User: The target is a YggU-like protein from Sordariales: MSTQRALWFVASKASKKPSPQGTQGGTIYIHCHVKPGASKNREGVTSITDEAVEICVAAQAKEGEANKAVVKVLSEALNLPKSNLEITQGLKSRAKTIAVAAPGSWVGGSGGEAECLERVKTHLNKATEA

The starting minibinder is: PDYEALFERMKGMSDEEIEAALQDPEIKRGMRAFMARRMAAAGRPPINPNPEEWSDDTLLYYILYGLD

Predicted complex (target, then binder):
Amino acid sequence: MSTQRALWFVASKASKKPSPQGTQGGTIYIHCHVKPGASKNREGVTSITDEAVEICVAAQAKEGEANKAVVKVLSEALNLPKSNLEITQGLKSRAKTIAVAAPGSWVGGSGGEAECLERVKTHLNKATEA
Amino acid sequence: PDYEALFERMKGMSDEEIEAALQDPEIKRGMRAFMARRMAAAGRPPINPNPEEWSDDTLLYYILYGLD
């Protein structure tokens, strides 16, 4: 039985091998659990485990309000535009997968995937403290 | 089929009605191609530029929110 990971990176599907050109080369995926119905001033990333990022939103569980709120919370936490984010699984579920287009500066170093994922963890941990 | 007109009609549909329409594989394939072009033309290119690789939830997300 496979174990769900909270964060992972997938290289660009246009190339099956890492590109030496150092441009944007992939997508970050975040598995999150969304708790709806929080007060507005409590929206945010509440904790991070190996299996999921826990997020509270004020919107009701139903439909597009929760989806928009999750994208907003993660956009603000990562300091990336909402257009860098989309939901790829779980539109009607509290367990959602979000794809994040990684900025080239997050991936272009010699560390690649590992550096990108550490940068994401740093942003999310800081957001948890806010 | 006129996918621009279908997209405009989908704006008035519930999520469930859109999902039902997308069960037709020809409609799903056409909407994938249309949404990729439409979003790129609006300056909002999809994260994965290959619409054949999108999940069904990605396609639905784009129909509902991709041009907001």
């Amino acid at each position: 039985m496979s174990t769900q990971r909270a964060l992972w990176f997938v290289a660009s599907k246009a190339s099956k091998k890492p590109s030496p050109q150092g441009t944007q080369g992939g997508t970050i995926y975040i598995h999150c659990h969304v708790k709806p119905g929080a007060s507005k001033n409590r929206e945010g990333v509440t904790s991070i485990t190996d299996e999921a990022v826990e997020i509270c939103v004020a919107a009701q569980a139903k439909e597009g309000e929760a989806n928009k709120a999750v994208v907003k919370v993660l956009s603000e936490a990562l300091n990336l535009p909402k257009s860098n984010l989309e939901i790829t699984q779980g539109l009607k579920s509290r367990a959602k997968t979000i794809a994040v287009a990684a900025p080239g500066s997050w991936v272009g170093g010699s560390g690649g995937e590992a550096e990108c994922l550490e940068r994401v963890k740093t942003h999310l941990n800081k957001a948890t403290e806010a | 089929p006129d996918y621009e007109a279908l997209f405009e009609r989908m704006k008035g549909m519930s999520d469930e009605e859109i999902e039902a329409a997308l069960q037709d594989p020809e409609i799903k394939r056409g909407m994938r191609a249309f949404m990729a072009r439409r979003m790129a033309a609006a300056g909002r290119p999809p994260i994965n530029p290959n619409p054949e690789e999108w999940s069904d939830d990605t396609l639905l997300y784009y129909i509902l929110y991709g041009l907001d």

Where does the binder sit?

Model: It covers the target's strand from Leu85 to Gln89, the following loop with Leu91 and Lys92, neighbouring strands, and a helix bearing Asn67 and Lys68. All structures and binding effects here are computed, not measured, and may be mistaken. Each mutant is compared with the parent, the best design so far.

User: Binder Glu19 pairs with target Lys92. In the binder's fourth helix, Asp57 hydrogen-bonds to the target's Gly90 backbone, and Tyr61 lies against its Val71, Glu86, Ile87 and Leu91. What happens with E19R+D57G+Y61L?

Model: Predicted binding deteriorates sharply, and no reliable pose emerges. Arginine may repel the lysine, while the smaller side chains probably leave gaps.

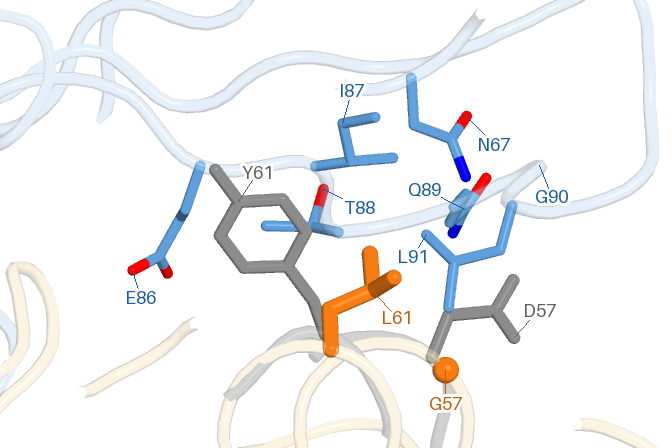
Y61L and D57G on the parent's pose near target Ile87 and Leu91, with old side chains gray, new ones orange and target residues blue. Here and below, any dashes link polar atoms that lie close in one sampled model; some don't hold up in repeat predictions, and the text doesn't count them.

User: Binder Ala42 has no steady contact, while loop residue Ile47 nestles among target Thr27, Leu85, Glu86 and Ala99 to Ala101. Does A42N+I47Q+Y61W attach better?

Model: No, it is predicted to attach far less well, with no settled position. Polar glutamine may suit that largely nonpolar patch poorly.

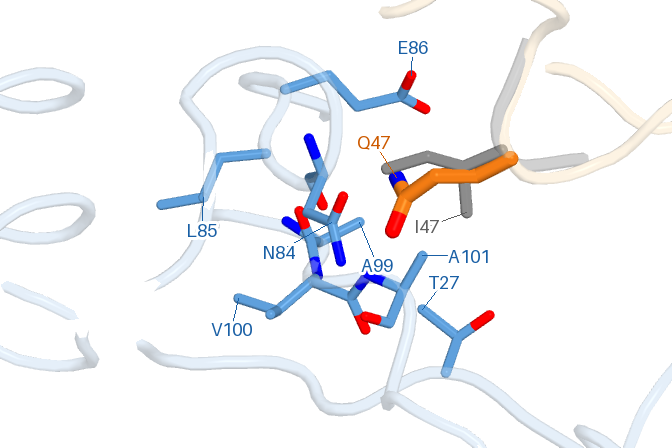
I47Q on the parent's pose, near target Thr27 and Val100.

User: Binder Glu16, in the second helix, also pairs with target Lys92. True or false: E16P+D57S changes binding very little.

Model: False; modelled binding deteriorates greatly and the pose becomes uncertain. Proline removes a charge and may distort the helix, while serine may not replace aspartate's backbone bond.

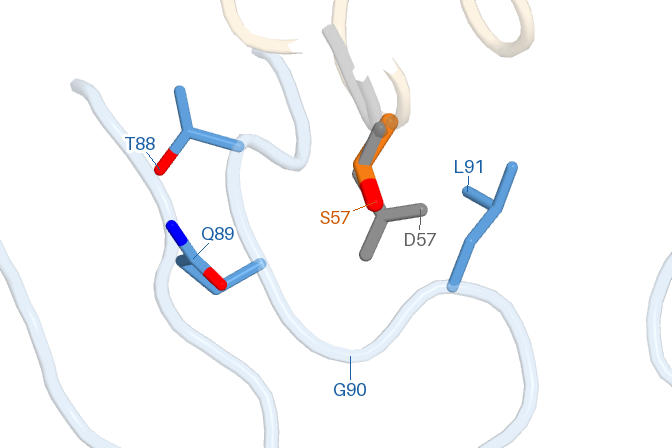
D57S beside target Gln89, Gly90 and Leu91.

User: In the fourth helix, binder Leu60 touches target Leu91, and binder Tyr65 touches target Asn67 and Lys68. Does I47L+L60I+Y65K make a stronger partner?

Model: No, a much weaker one is predicted, without a dependable pose. The new lysine may repel target Lys68, and the two isomer swaps could spoil the fit.

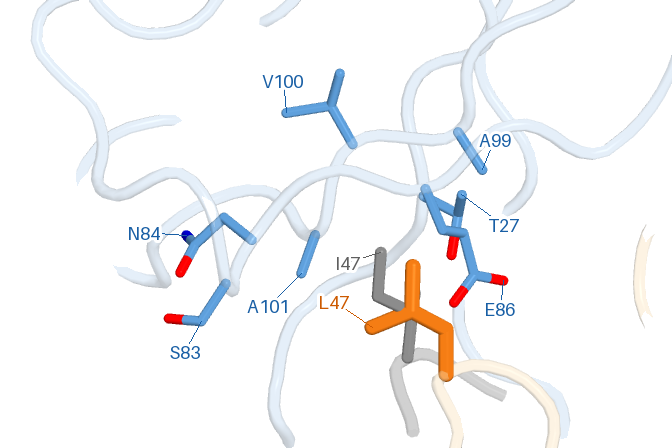
I47L near target Thr27, Glu86 and Val100.

User: Binder Thr58 only grazes target Glu86 to Thr88. Is binding better after D57W+T58I?

Model: It's predicted to be far worse, with no clear placement. Tryptophan may be too bulky for aspartate's spot beside the target loop.

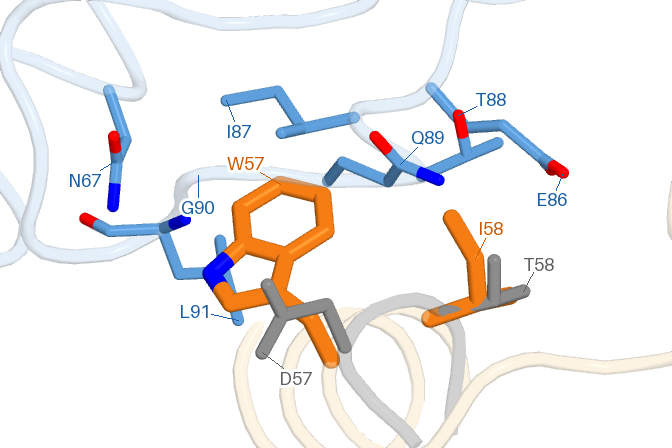
D57W and T58I on the parent's pose, along target Glu86 to Leu91.

User: Binder Tyr62 touches and hydrogen-bonds to target Glu86, and the binder's terminal Asp68 brushes target Lys68. What happens with Y62F+D68E?

Model: Predicted binding improves, making this the parent. Binder Phe62 still rests on target Glu86, and binder Glu68 forms a salt bridge with target Lys68, presumably through its longer reach. Binder Arg44 now meets target Ser83, while binder Ile47 trades contact with target Leu85 for a backbone bond to target Glu86. Either substitution could be responsible.

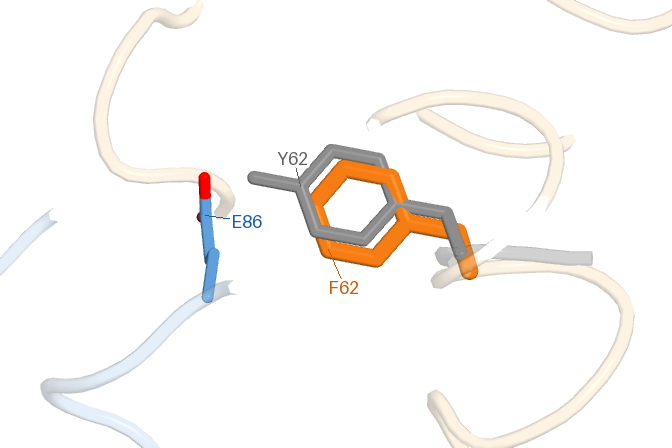
Y62F beside target Glu86.

User: Does E19W+L60Y+F62T, altering contacts with target Lys92, Leu91 and Glu86, attach better?

Model: No, far less well in the prediction, which finds no convincing pose. Losing a salt bridge and a packed ring could both hurt.

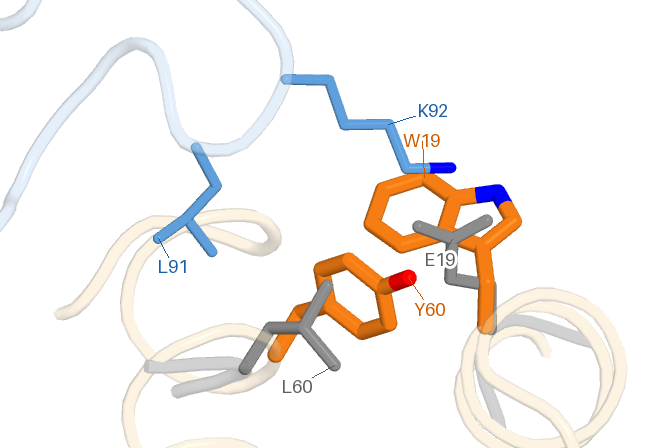
E19W and L60Y on the parent's pose, near target Leu91 and Lys92.

User: Binder Leu60 and Tyr61 both touch target Leu91. True or false: L60T+Y61W changes little.

Model: False; computed binding deteriorates. Both still touch target Leu91, but binder Trp61 exchanges target Glu86 for Asn67, which binder Tyr65 loses. The larger ring may displace its neighbour, and a new bond from binder Thr58 to the target's Ile87 backbone apparently fails to compensate.

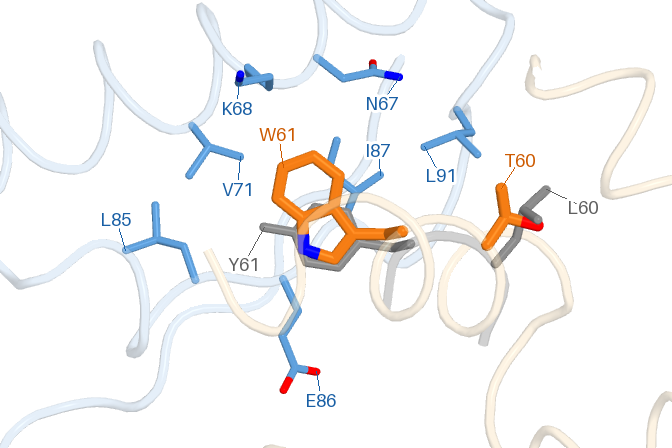
Y61W and L60T near target Asn67, Val71 and Leu91.

User: Binder Glu19 pairs with target Lys92, and binder Ile47 and Phe62 both meet target Glu86. Does E19D+I47Q+F62Y make a stronger partner?

Model: No, the model gives a far weaker one and cannot place it reliably. Glutamine in the nonpolar patch is again a suspect.

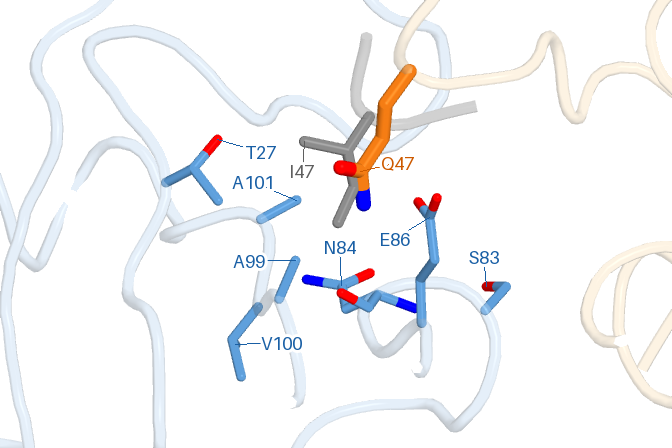
I47Q near target Thr27, Ala99 and Val100.

User: Binder Asp15, in the second helix, sits near the like-charged target Glu63. Is binding better after D15Y+E19N+Y61K?

Model: It's expected to be much worse, with the pose unresolved. Any relief from repulsion is probably outweighed by losing binder Glu19's charge and Tyr61's ring.

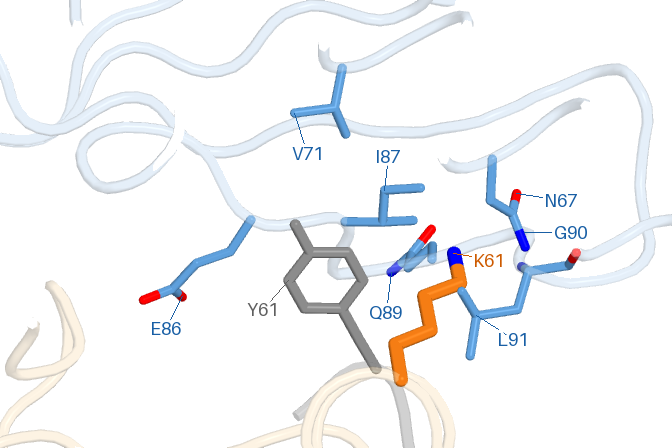
Y61K on the parent's pose, near target Val71, Ile87 and Leu91.

User: Binder loop residue Pro49 has no steady contact, and binder Glu68 pairs with target Lys68. What happens with P49W+E68Y?

Model: Predicted binding falls steeply, leaving no trustworthy pose. Tyrosine cannot form the salt bridge, and losing proline may loosen the loop.

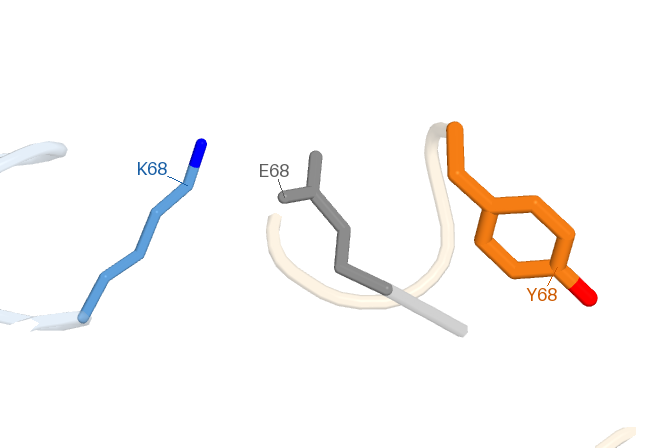
E68Y on the parent's pose, beside target Lys68.

User: Binder Thr58 skims the target strand, while binder Tyr65 covers target Gly64, Asn67 and Lys68, hydrogen-bonding to the asparagine. Does T58D+Y65D attach better?

Model: No, it is modelled to attach far less well, in no definite position. Aspartate lacks the ring's surface, and added negative charge may repel target Glu63 and Glu86.

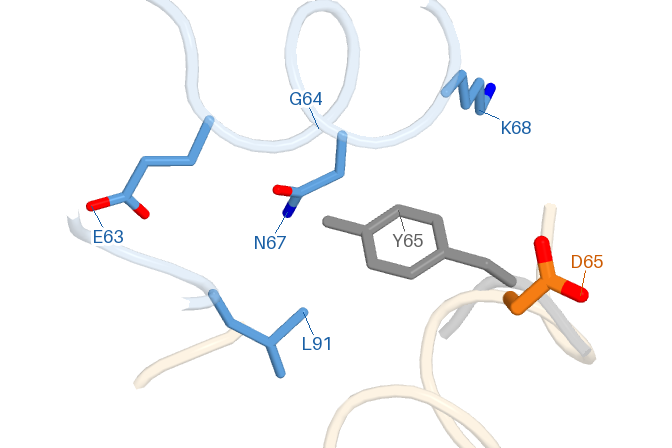
Y65D on the parent's pose, near target Gly64, Asn67 and Lys68.

User: Binder loop residue Ser55 hydrogen-bonds to the target's Thr88 backbone, and binder Glu19 and Glu68 pair with target lysines. True or false: E19K+S55M+E68L changes little.

Model: False; predicted binding drops heavily, with no firm pose. The likely cost is removing the groups behind all these polar links.

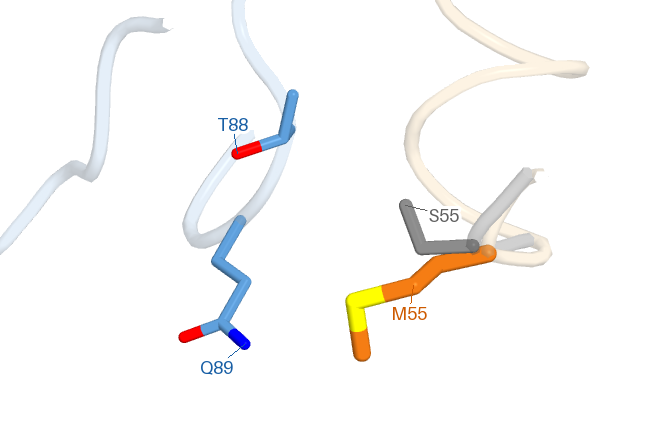
S55M on the parent's pose, beside target Thr88 and Gln89.

User: Binder Asp15 faces target Glu63, binder Ile47 fills the patch by target Val100, and the adjacent binder Asn48 has no steady contact. Does D15S+I47V+N48E make a stronger partner?

Model: Yes, a stronger one is predicted, and it becomes the parent. Binder Ser15 hydrogen-bonds to target Glu63, and binder Val47 adds target Asn84 and Leu85 to its contacts. Binder Glu48 touches and hydrogen-bonds to target Tyr29 and makes a backbone bond with target Glu86, despite their like charges. Less repulsion at binder position 15 and a snugger loop may both contribute.

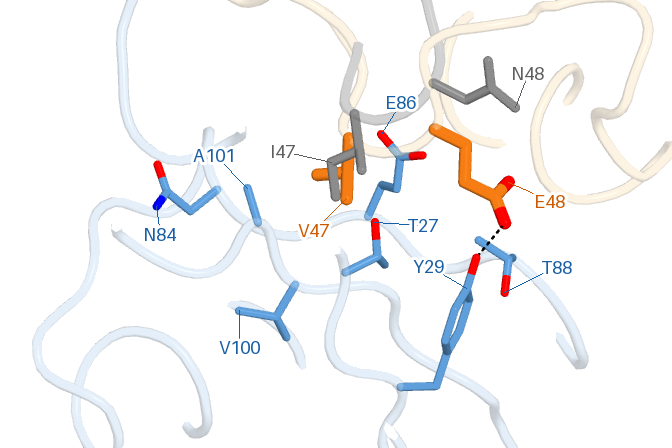
I47V and N48E near target Tyr29, Glu86 and Val100.

User: Binder Asp57 now bonds to the backbone of target Gly90 and Leu91, and binder Phe62 rests on target Glu86. Is binding better after D57Y+F62Y?

Model: It's computed to be far worse, with no credible pose. A bulky ring probably cannot reproduce aspartate's backbone bonds.

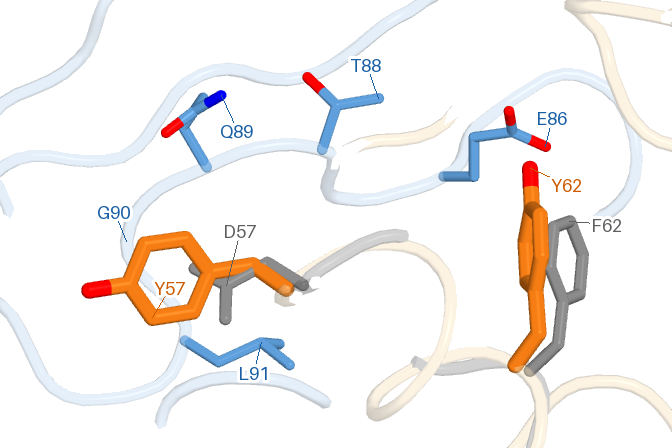
D57Y and F62Y on the parent's pose, near target Glu86 and Gly90.

User: What happens with E19F+E48P+D57E, at the contacts with target Lys92, Tyr29 and Gly90?

Model: Predicted binding deteriorates severely, and the placement is doubtful. Phenylalanine has no charge, proline lacks a backbone NH, and glutamate may overshoot aspartate's site.

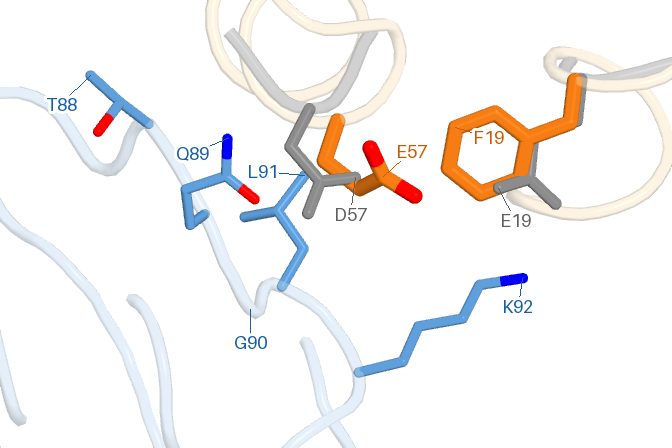
D57E and E19F on the parent's pose, near target Gly90 and Lys92.

User: Binder Ser15 bonds to target Glu63, while binder Glu68 no longer has a steady contact. Does S15D+E68D attach better?

Model: No, it is predicted to attach far less well. Binder Asp15 again faces target Glu63, binder Asp68 only brushes target Lys68, and binder Glu48 loses target Tyr29. The restored repulsion is a plausible cause, though not isolated.

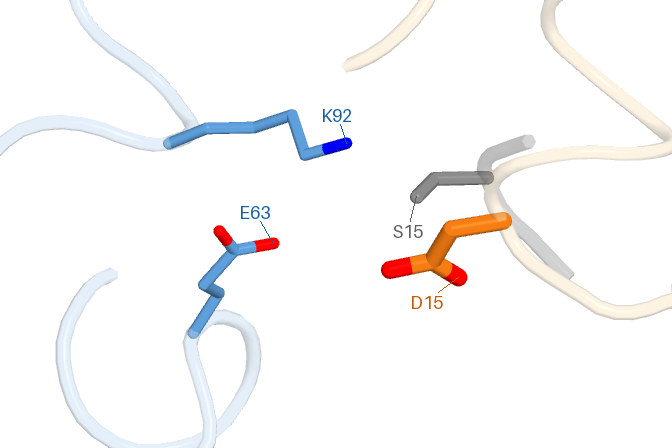
S15D near target Glu63 and Lys92.

User: Binder Glu19, Pro45 and Glu48 meet target Lys92, Pro20 and Tyr29, respectively. True or false: E19D+P45Q+E48Y changes little.

Model: False; modelled binding deteriorates greatly. Binder Asp19 keeps the salt bridge and Tyr48 keeps the contact with target Tyr29, but binder Gln45 leaves target Pro20. The backbone bond at binder position 48 disappears, as do binder Glu16's salt bridge and some of Val47's packing, suggesting a shifted loop.

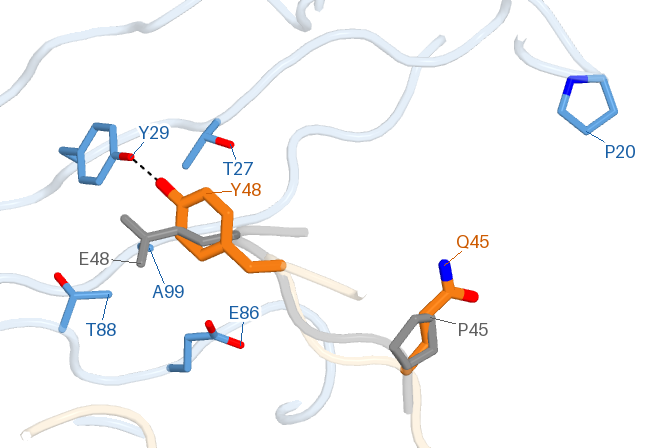
E48Y and P45Q near target Pro20, Tyr29 and Glu86.

User: Which design is best overall?

Model: The one carrying D15S+I47V+N48E+Y62F+D68E, predicted to bind far better than the start, with a confidently modelled interface.

Its sequence is: PDYEALFERMKGMSSEEIEAALQDPEIKRGMRAFMARRMAAAGRPPVEPNPEEWSDDTLLYFILYGLE

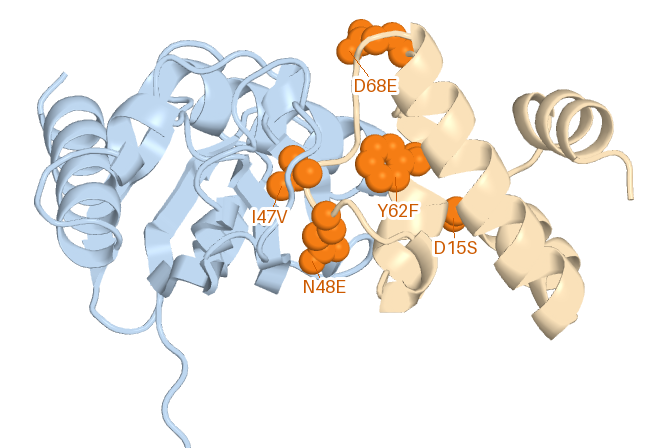
The final complex, with the target pale blue, the binder pale orange and side chains differing from the start as orange spheres.

User: What does this target want from a binder?

Model: Substitutions always came in groups, so individual preferences are inferences. The predictions favor a beta-branched nonpolar residue at binder position 47, with Val47 and Glu48 making backbone bonds to target Glu86 and Pro45 against target Pro20. In the binder's fourth helix, they favor Asp57 for the target loop's backbone, Leu60 against target Leu91, and aromatic Tyr61, Phe62 and Tyr65 across the strand and helix.

Around the edges, they favor binder Glu16 and Glu19 for target Lys92, and binder Ser15 and Ser55 as small hydrogen-bonding partners. Binder Glu68 is less certain, since its salt bridge does not persist. They argue against an acid facing target Glu63, glutamine at binder position 47, losing the charge opposite target Lys92, and resizing binder Asp57 or Tyr61.